User: The target is a carboxypeptidase regulatory-like domain-containing protein from the bacterium Vandammella animalimorsus, possibly one domain of it. The binder is a 76-residue minibinder.
Target sequence: MTITIRAARIGHLRMRHGRILTGQISATVRERDPASGAVQPRVARVDATDPVSGRIVGWAWSDARTGAYRITGLQAGYAYSLMARHPAGAFAPAAADQVIAQEARS
Starting binder: DEAEMARALAELRRRLRERGLPRRYFGRAAFYGRLFIETYRVRGRADELSPEVRRRFARFPRAMQDAVNEVAERAQ

This is the structural model for those sequences.
Amino acid sequence: MTITIRAARIGHLRMRHGRILTGQISATVRERDPASGAVQPRVARVDATDPVSGRIVGWAWSDARTGAYRITGLQAGYAYSLMARHPAGAFAPAAADQVIAQEARS
Amino acid sequence: DEAEMARALAELRRRLRERGLPRRYFGRAAFYGRLFIETYRVRGRADELSPEVRRRFARFPRAMQDAVNEVAERAQ
Repeated sequence: MTITIRAARIGHLRMRHGRILTGQISATVRERDPASGAVQPRVARVDATDPVSGRIVGWAWSDARTGAYRITGLQAGYAYSLMARHPAGAFAPAAADQVIAQEARS
Repeated sequence: DEAEMARALAELRRRLRERGLPRRYFGRAAFYGRLFIETYRVRGRADELSPEVRRRFARFPRAMQDAVNEVAERAQ
């Protein structure tokens, strides 16, 4: 009798209803400079939270030069709650709610 | 501190259950709870959230709004 714990966990961790999670969220972390009105990119960790469970199910760092981030391994069509945080707490977190993951384009 | 955050969010869940809030709101409530607590830690008060965040939060059941605010205030 072979132990199958890993296979069951793989289905639970990597798939939902038998699907491979291929959705993603791509956007930018930006801050508007109140003095100049200029929009600046920011380095932040962006967490995607499942709004039903409250669990963080994906995350990415934004790029220091562009502010761009991409969170993969999400369910396409599902709405997530996003929170961007500075690693040292230099600014208050920013939030976006009901962000719909899109199917990754080939 | 993640342990302190976990305790605050557990208290939030308890208050939501006491008020009979449907479970589908629990994750969203936890999200706003984290947001408010961390905002308070940086700004020293919770008086300024973006207009979009305030509008979305205001549309939830009053019981949820009250529970989130109560837990966030205690975490100060």
Where does the binder sit?

Advisor: On two target strands and the loops beside them. The strand residues include Ser81, Leu82, Met83, Arg85 and Ala94 to Gln98; the loops supply Pro51 to Gly54 and Gly89 to Pro93. The surface is largely apolar, with charge at Arg85 and Asp97. The binder covers it with its second helix, the loop after it, and part of its third helix. The structures here are models, and every change in binding is a prediction, not a measurement.

User: Phe31, in helix 2, lies against the target's Ser81, Leu82, Met83 and Ala95. What does F31L do?

Advisor: Predicted affinity falls sharply, so the starting design remains the running best. Leu31 is still apolar but smaller and not aromatic, and the model no longer places it reliably. The likely reason is that leucine fills less of the space the ring occupied.

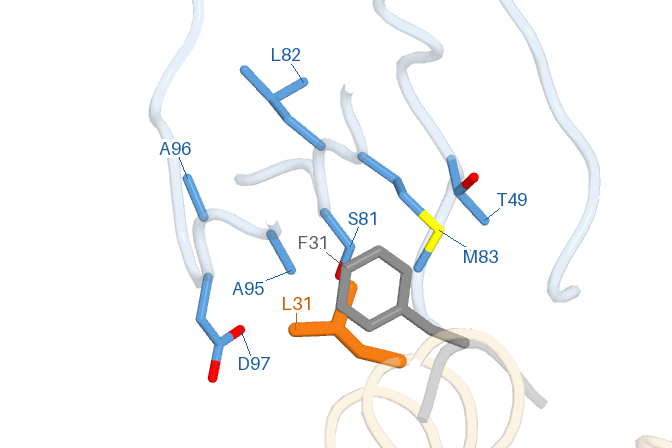
F31L with the old side chain in gray, the new one in orange and target residues, including Leu82, Met83 and Ala95, in blue. Dashes in these pictures mark polar contacts in a single prediction; some don't hold up in repeat predictions, and the text doesn't count them.

User: Next is R28G/E38F/R43F. Arg28 and Glu38 are in helix 2, with salt bridges to the target's Asp97 and Arg85; Arg43 is in the following loop, against Ala92.

Advisor: This mutant is predicted to bind worse, and none of it is kept. Gly28 keeps the backbone hydrogen bond to Pro51 but loses the salt bridge. Phe38 still covers Arg85 and Pro93, without the charge pairing. Phe43 adds contact with Phe91. Two lost salt bridges may outweigh that gain, though the three mutations can't be separated.

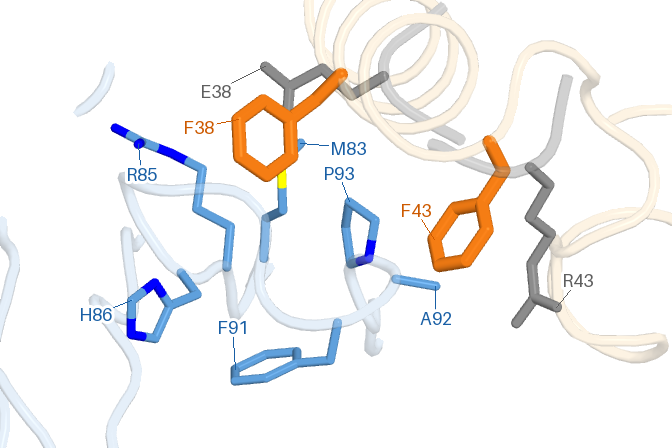
E38F and R43F beside the target's Arg85, Phe91, Ala92 and Pro93.

User: And R24Q/F31E/R34I, all in helix 2? Arg24 has only slight contact with Pro51, while Arg34 rests on Met83, close to Arg85.

Advisor: The predicted effect is strongly negative, and the running best stands. None of the three new side chains has a dependable modelled position. A charged Glu31 probably suits the apolar surface around Leu82 and Met83 poorly, but the shares of R24Q and R34I remain unknown.

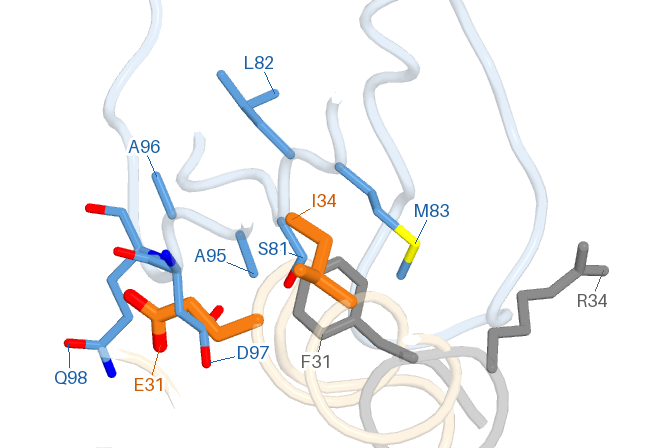
F31E and R34I laid onto the earlier design's pose, near the target's Ser81, Leu82, Met83 and Ala95.

User: What about F31V/L35V/E38Y? Leu35 sits one helical turn after Phe31, against Met83, Pro93 and Ala95.

Advisor: Much weaker binding is predicted, and the mutant is dropped. The model can't settle any of the three replacements. Both valines are smaller than what they replace, and Tyr38 can't offer Glu38's negative charge to Arg85. Any of these could contribute; the mutant doesn't say which matters most.

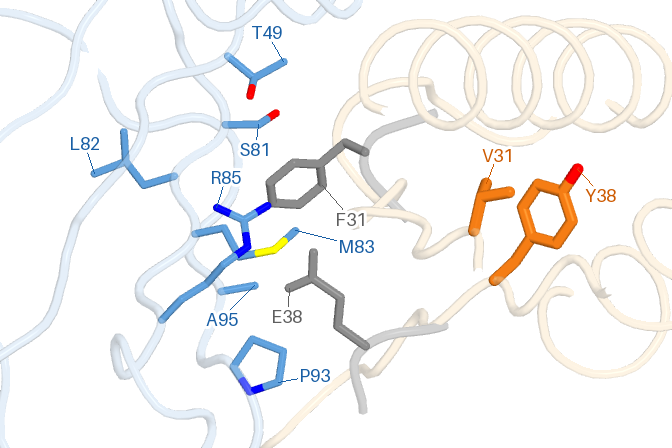
F31V and E38Y laid onto the earlier design's pose, near the target's Leu82, Met83, Arg85 and Pro93.

User: Now R28I/L35I, again in helix 2.

Advisor: It is predicted to bind more weakly, so the running best is unchanged. Ile28 retains the backbone hydrogen bond to Pro51 but not the salt bridge with Asp97. Ile35 touches only Met83, no longer Pro93 or Ala95. Glu38's salt bridge with Arg85 disappears too. The loss fits these missing contacts, without assigning it to either mutation.

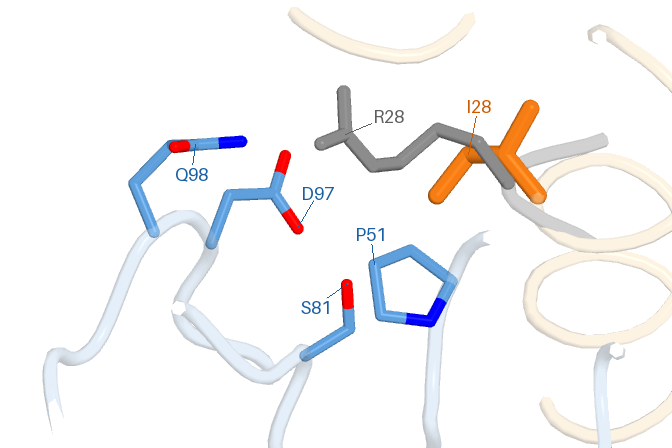
R28I near the target's Pro51, Ser81, Asp97 and Gln98.

User: F31H, then, on its own?

Advisor: Predicted affinity drops by a large margin, and Phe31 stays. His31 keeps contact with Ser81, Leu82 and Met83 but loses Ala95. It is aromatic, like phenylalanine, but more polar, which probably costs it on this apolar patch.

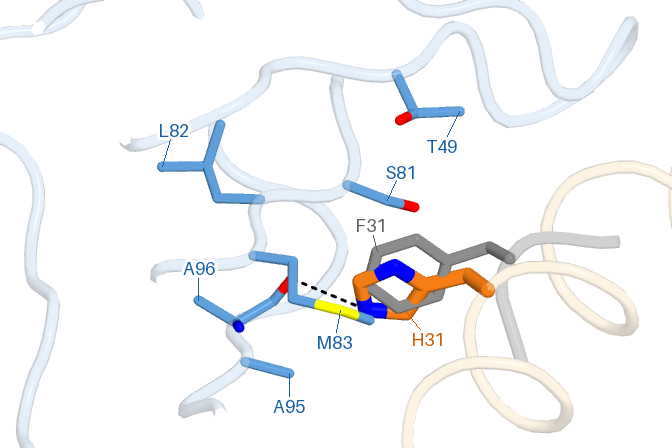
F31H beside the target's Ser81, Leu82, Met83 and Ala95.

User: Consider G27P/V42I. Gly27, near the start of helix 2, grazes the target's loop from Pro51 to Gly54. Val42, in the loop after the helix, rests on Phe91 and Ala92.

Advisor: The predicted effect is positive, and both mutations are carried forward in a new running best. Pro27 makes firmer contact with Val52 and Ser53, and Ile42 reaches Gly89 as well as Phe91 and Ala92. Arg28's backbone hydrogen bond to Pro51 is lost. The added apolar contact plausibly outweighs that, but the two mutations aren't tested apart.

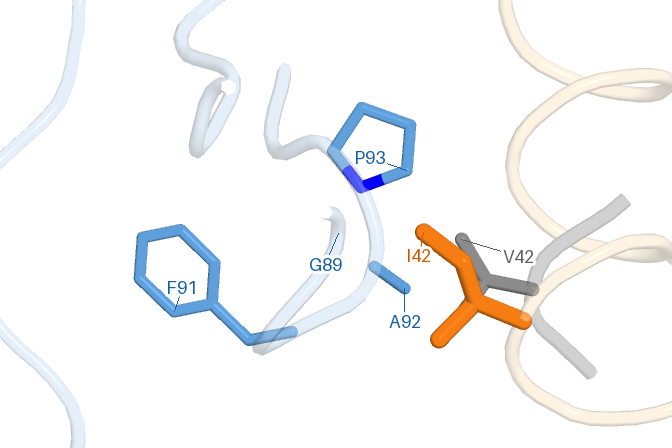
V42I beside the target's Gly89, Phe91, Ala92 and Pro93.

User: On that background, what happens with R28L/F31I/E38I?

Advisor: The mutant is predicted to bind far worse, so the running best remains. No new side chain is placed with confidence. Two charged residues that had salt bridges, to Asp97 and Arg85, become apolar, and Phe31 loses its ring. Lost charge pairing is a likely factor, though the three effects stay entangled.

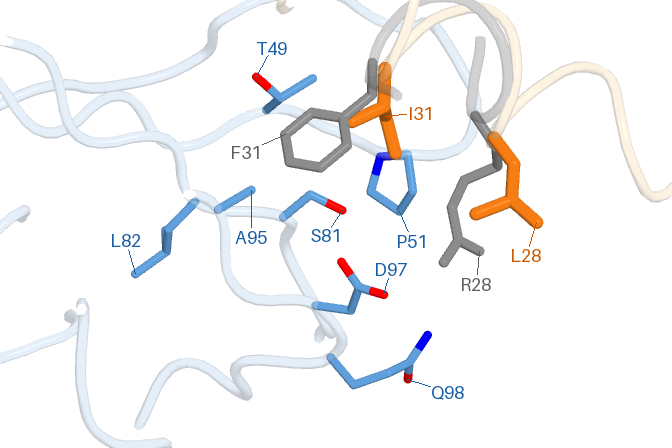
R28L and F31I near the target's Pro51, Leu82, Ala95 and Asp97.

User: L35N/E38D changes two neighbors on the helix face. What does it do?

Advisor: Predicted affinity again falls steeply; neither mutation is kept. Asn35 puts a polar group where Leu35 met Met83, Pro93 and Ala95. Asp38 keeps the negative charge but is shorter than Glu38. The model trusts neither position. Polarity at 35 is a reasonable suspect, but E38D could also contribute.

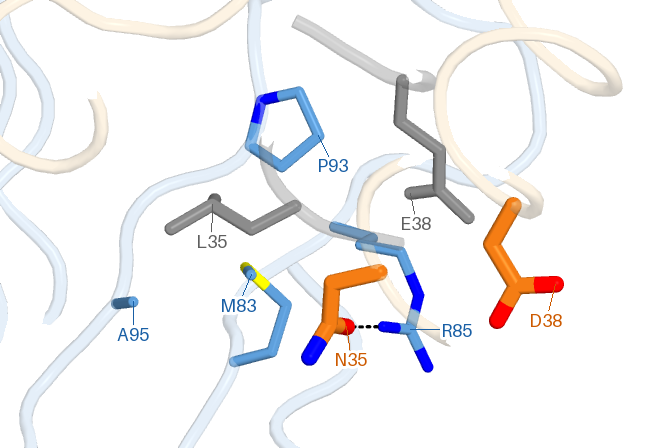
L35N and E38D near the target's Met83, Arg85, Pro93 and Ala95.

User: Return to the loop: I42Y, where Ile42 touches Gly89, Phe91 and Ala92.

Advisor: Tighter binding is predicted, and Tyr42 joins the running best. It keeps Phe91 and Ala92, adds Ala90, and its side chain hydrogen-bonds to Ala90's backbone. Contact with Gly89 goes, as does Arg43's with Ala92. Tyrosine probably helps by combining an aromatic ring with a polar hydroxyl.

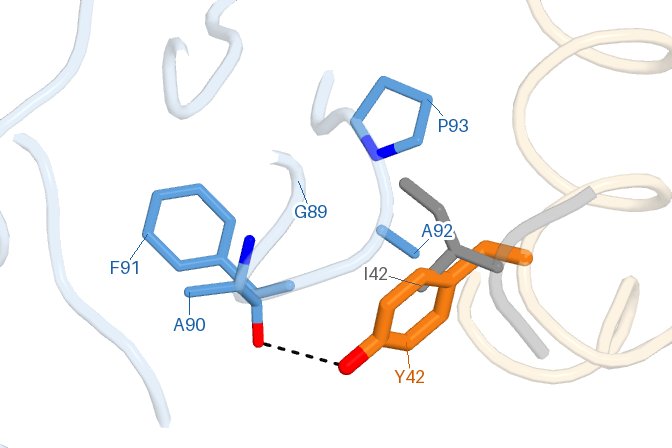
I42Y beside the target's Gly89, Ala90, Phe91 and Ala92.

User: Y42E/R56H pairs that loop position with Arg56 in helix 3, which hydrogen-bonds to Asp97's backbone and to Gln98.

Advisor: Binding is predicted to be much weaker, and both mutations are discarded. Glu42 touches only Ala92, losing Ala90, Phe91 and the hydrogen bond. His56 still rests on Asp97 and Gln98 but makes neither hydrogen bond. A charged residue probably fits poorly beside Phe91, yet the pair leaves each share uncertain.

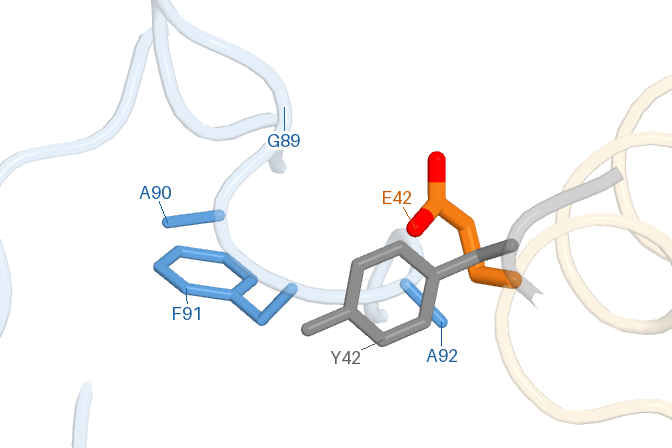
Y42E beside the target's Gly89, Ala90, Phe91 and Ala92.

User: F31Y adds only a hydroxyl to the ring. How does it fare?

Advisor: It is predicted to bind worse, though not drastically, and Phe31 remains. Tyr31 even gains a hydrogen bond to Leu82's backbone and contact with Asp97, while losing Ala95. The added polarity may not pay for itself on this mostly apolar patch.

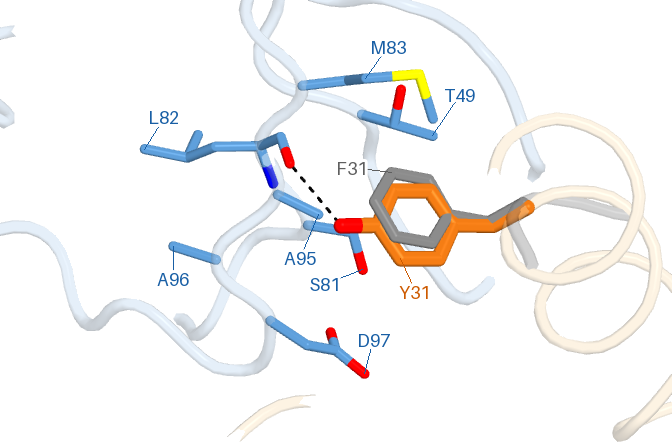
F31Y beside the target's Ser81, Leu82, Met83 and Asp97.

User: What about E52N? Glu52, in helix 3, has no steady target contact.

Advisor: Predicted affinity is about unchanged, so the mutation isn't adopted here. Asn52's side chain gains a hydrogen bond to Asp97's backbone, but Tyr32 loses its packing against Asp97 and Arg56 loses its hydrogen bond to Gln98. Those changes may roughly cancel.

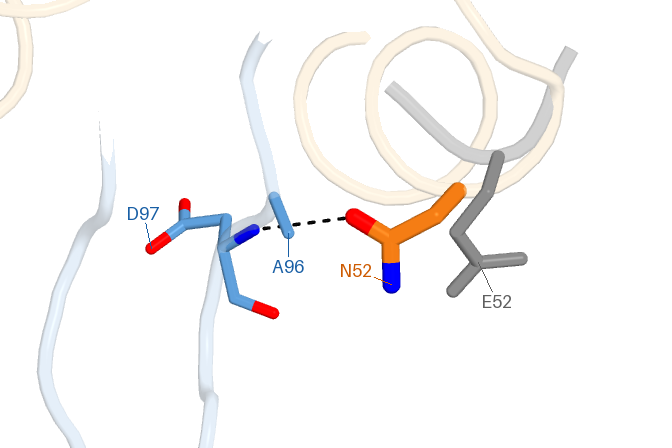
E52N near the target's Ala96 and Asp97.

User: Now G33A/A46P/E52N. Neither Gly33, in helix 2, nor Ala46, in the loop, steadily touches the target.

Advisor: The predicted effect is positive, and all three mutations enter the running best. Asn52 makes the same hydrogen bond to Asp97's backbone, Pro46 just reaches Ala92, and Glu38 keeps its salt bridge while losing other contact with Arg85. Since E52N alone gave no clear change, the gain seems to need G33A, A46P or the combination. The contacts don't explain it.

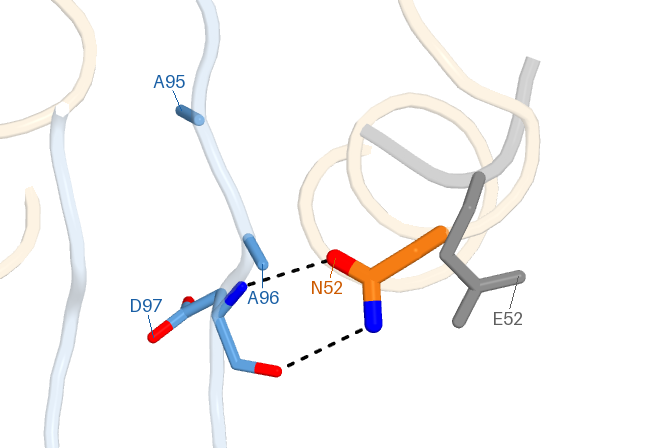
E52N near the target's Ala95, Ala96 and Asp97.

User: Next, Y32D. Tyr32, in helix 2, hydrogen-bonds to Asp97 and rests against it.

Advisor: Predicted affinity collapses, and Tyr32 is retained. Asp32 has no reliable modelled position. It would bring a second negative charge toward Asp97, so repulsion, along with the loss of the aromatic ring, is a likely cause.

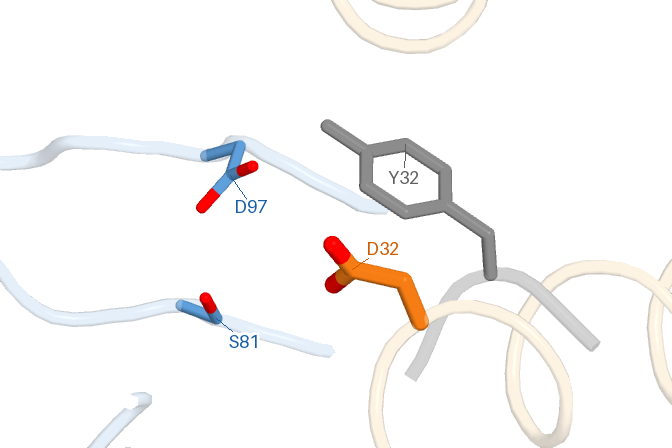
Y32D laid onto the earlier design's pose, near the target's Ser81 and Asp97.

User: L35M swaps one apolar side chain for another. What changes?

Advisor: The mutant is predicted to bind more weakly, so Leu35 stays. Met35 still meets Met83 and Ala95 but loses Pro93. Similar polarity isn't enough here; methionine's different shape probably fits less well.

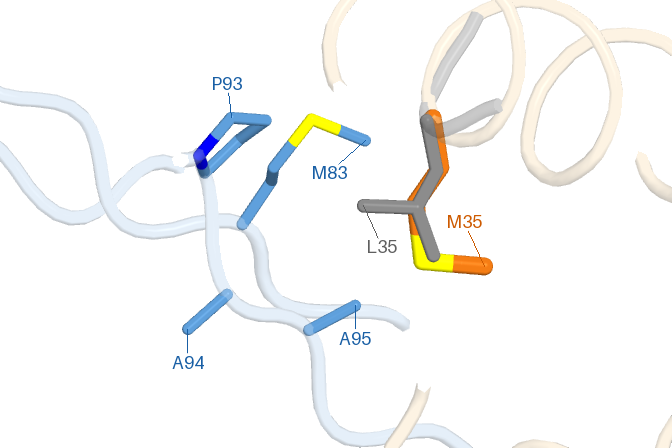
L35M beside the target's Met83, Pro93, Ala94 and Ala95.

User: And E38K, which reverses the charge facing Arg85?

Advisor: Worse binding is predicted, and Glu38 is kept. Lys38 still lies against Arg85 and Pro93, but an attractive pairing has become two positive charges close together. Repulsion is the natural inference.

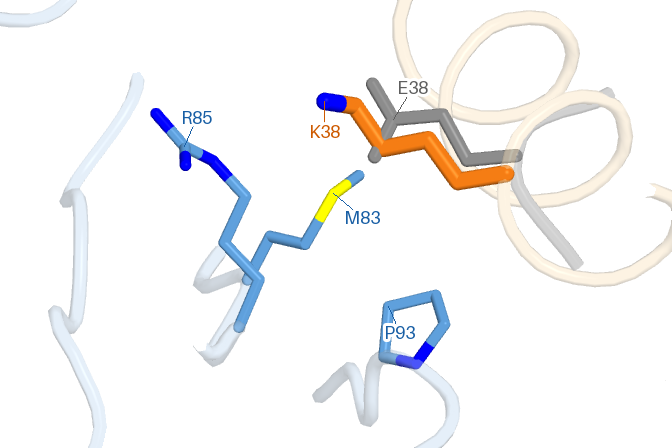
E38K beside the target's Met83, Arg85 and Pro93.

User: Y42V goes back to a small apolar residue in the loop. What is the effect?

Advisor: Predicted affinity barely differs, so the running best keeps Tyr42. Val42 gives up Ala90 and the hydrogen bond to its backbone but still covers Phe91 and Ala92. Arg43 regains Ala92, and Phe31 and Glu38 pick up contacts with Asp97 and Arg85, which may compensate.

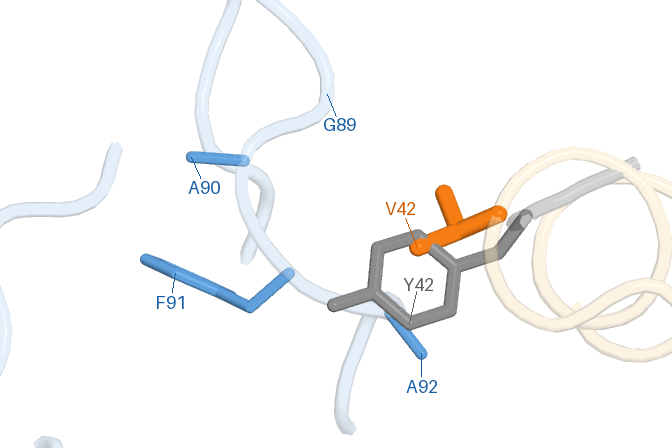
Y42V beside the target's Gly89, Ala90, Phe91 and Ala92.

User: Which design comes out on top?

Advisor: The G33A/A46P/E52N mutant, which also carries G27P and Tyr42. Against the starting binder it differs by G27P/G33A/V42Y/A46P/E52N, and it is predicted to bind far better.
Final design: DEAEMARALAELRRRLRERGLPRRYFPRAAFYARLFIETYRYRGRPDELSPNVRRRFARFPRAMQDAVNEVAERAQ

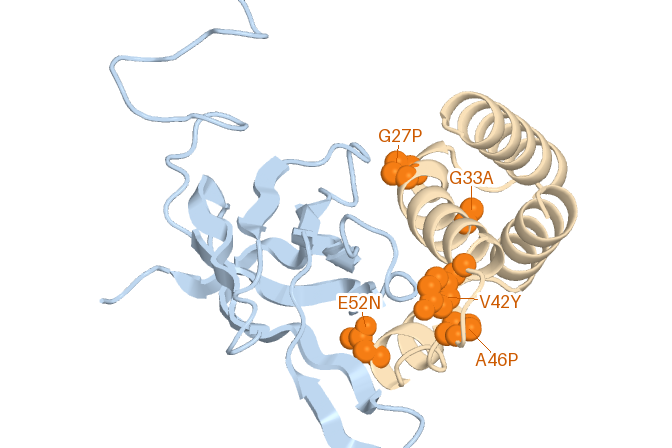
The whole final complex, with the target in pale blue, the binder in pale orange and the side chains that differ from the start as orange spheres.

User: So what does this target want from a binder?

Advisor: The predictions favor an apolar center framed by matched charges. Binder position 31 wants phenylalanine against Ser81, Leu82, Met83 and Ala95: leucine, histidine and tyrosine each do worse alone, and valine, isoleucine and glutamate appear only in weaker combinations. Position 35 wants leucine; methionine alone is worse, and mutants with isoleucine, valine or asparagine there also lose.

At position 38, glutamate suits Arg85. Lysine is clearly worse by itself, while the evidence against aspartate and apolar or aromatic residues comes from combinations. Tyrosine at 32 suits Asp97, and aspartate there is best avoided.

The loop position 42 is more forgiving. It favors apolar or aromatic contact with Phe91 and Ala92; tyrosine and valine come out about equal in the latest background, so the hydrogen bond to Ala90 looks optional. Glutamate there is a poor bet, though it was tried only with R56H.

Other lessons are looser. Proline at 27 arrives in a favorable pair, and G33A/A46P/E52N helps as a set, with asparagine at 52 roughly neutral alone. Replacing Arg28 never helps, but it is never tested alone, and in the final model it touches only Pro51, without its earlier salt bridge to Asp97. The safest course the predictions suggest is to keep Phe31, Tyr32, Leu35 and Glu38, and to avoid placing polar groups on the apolar center or like charges beside Arg85 and Asp97.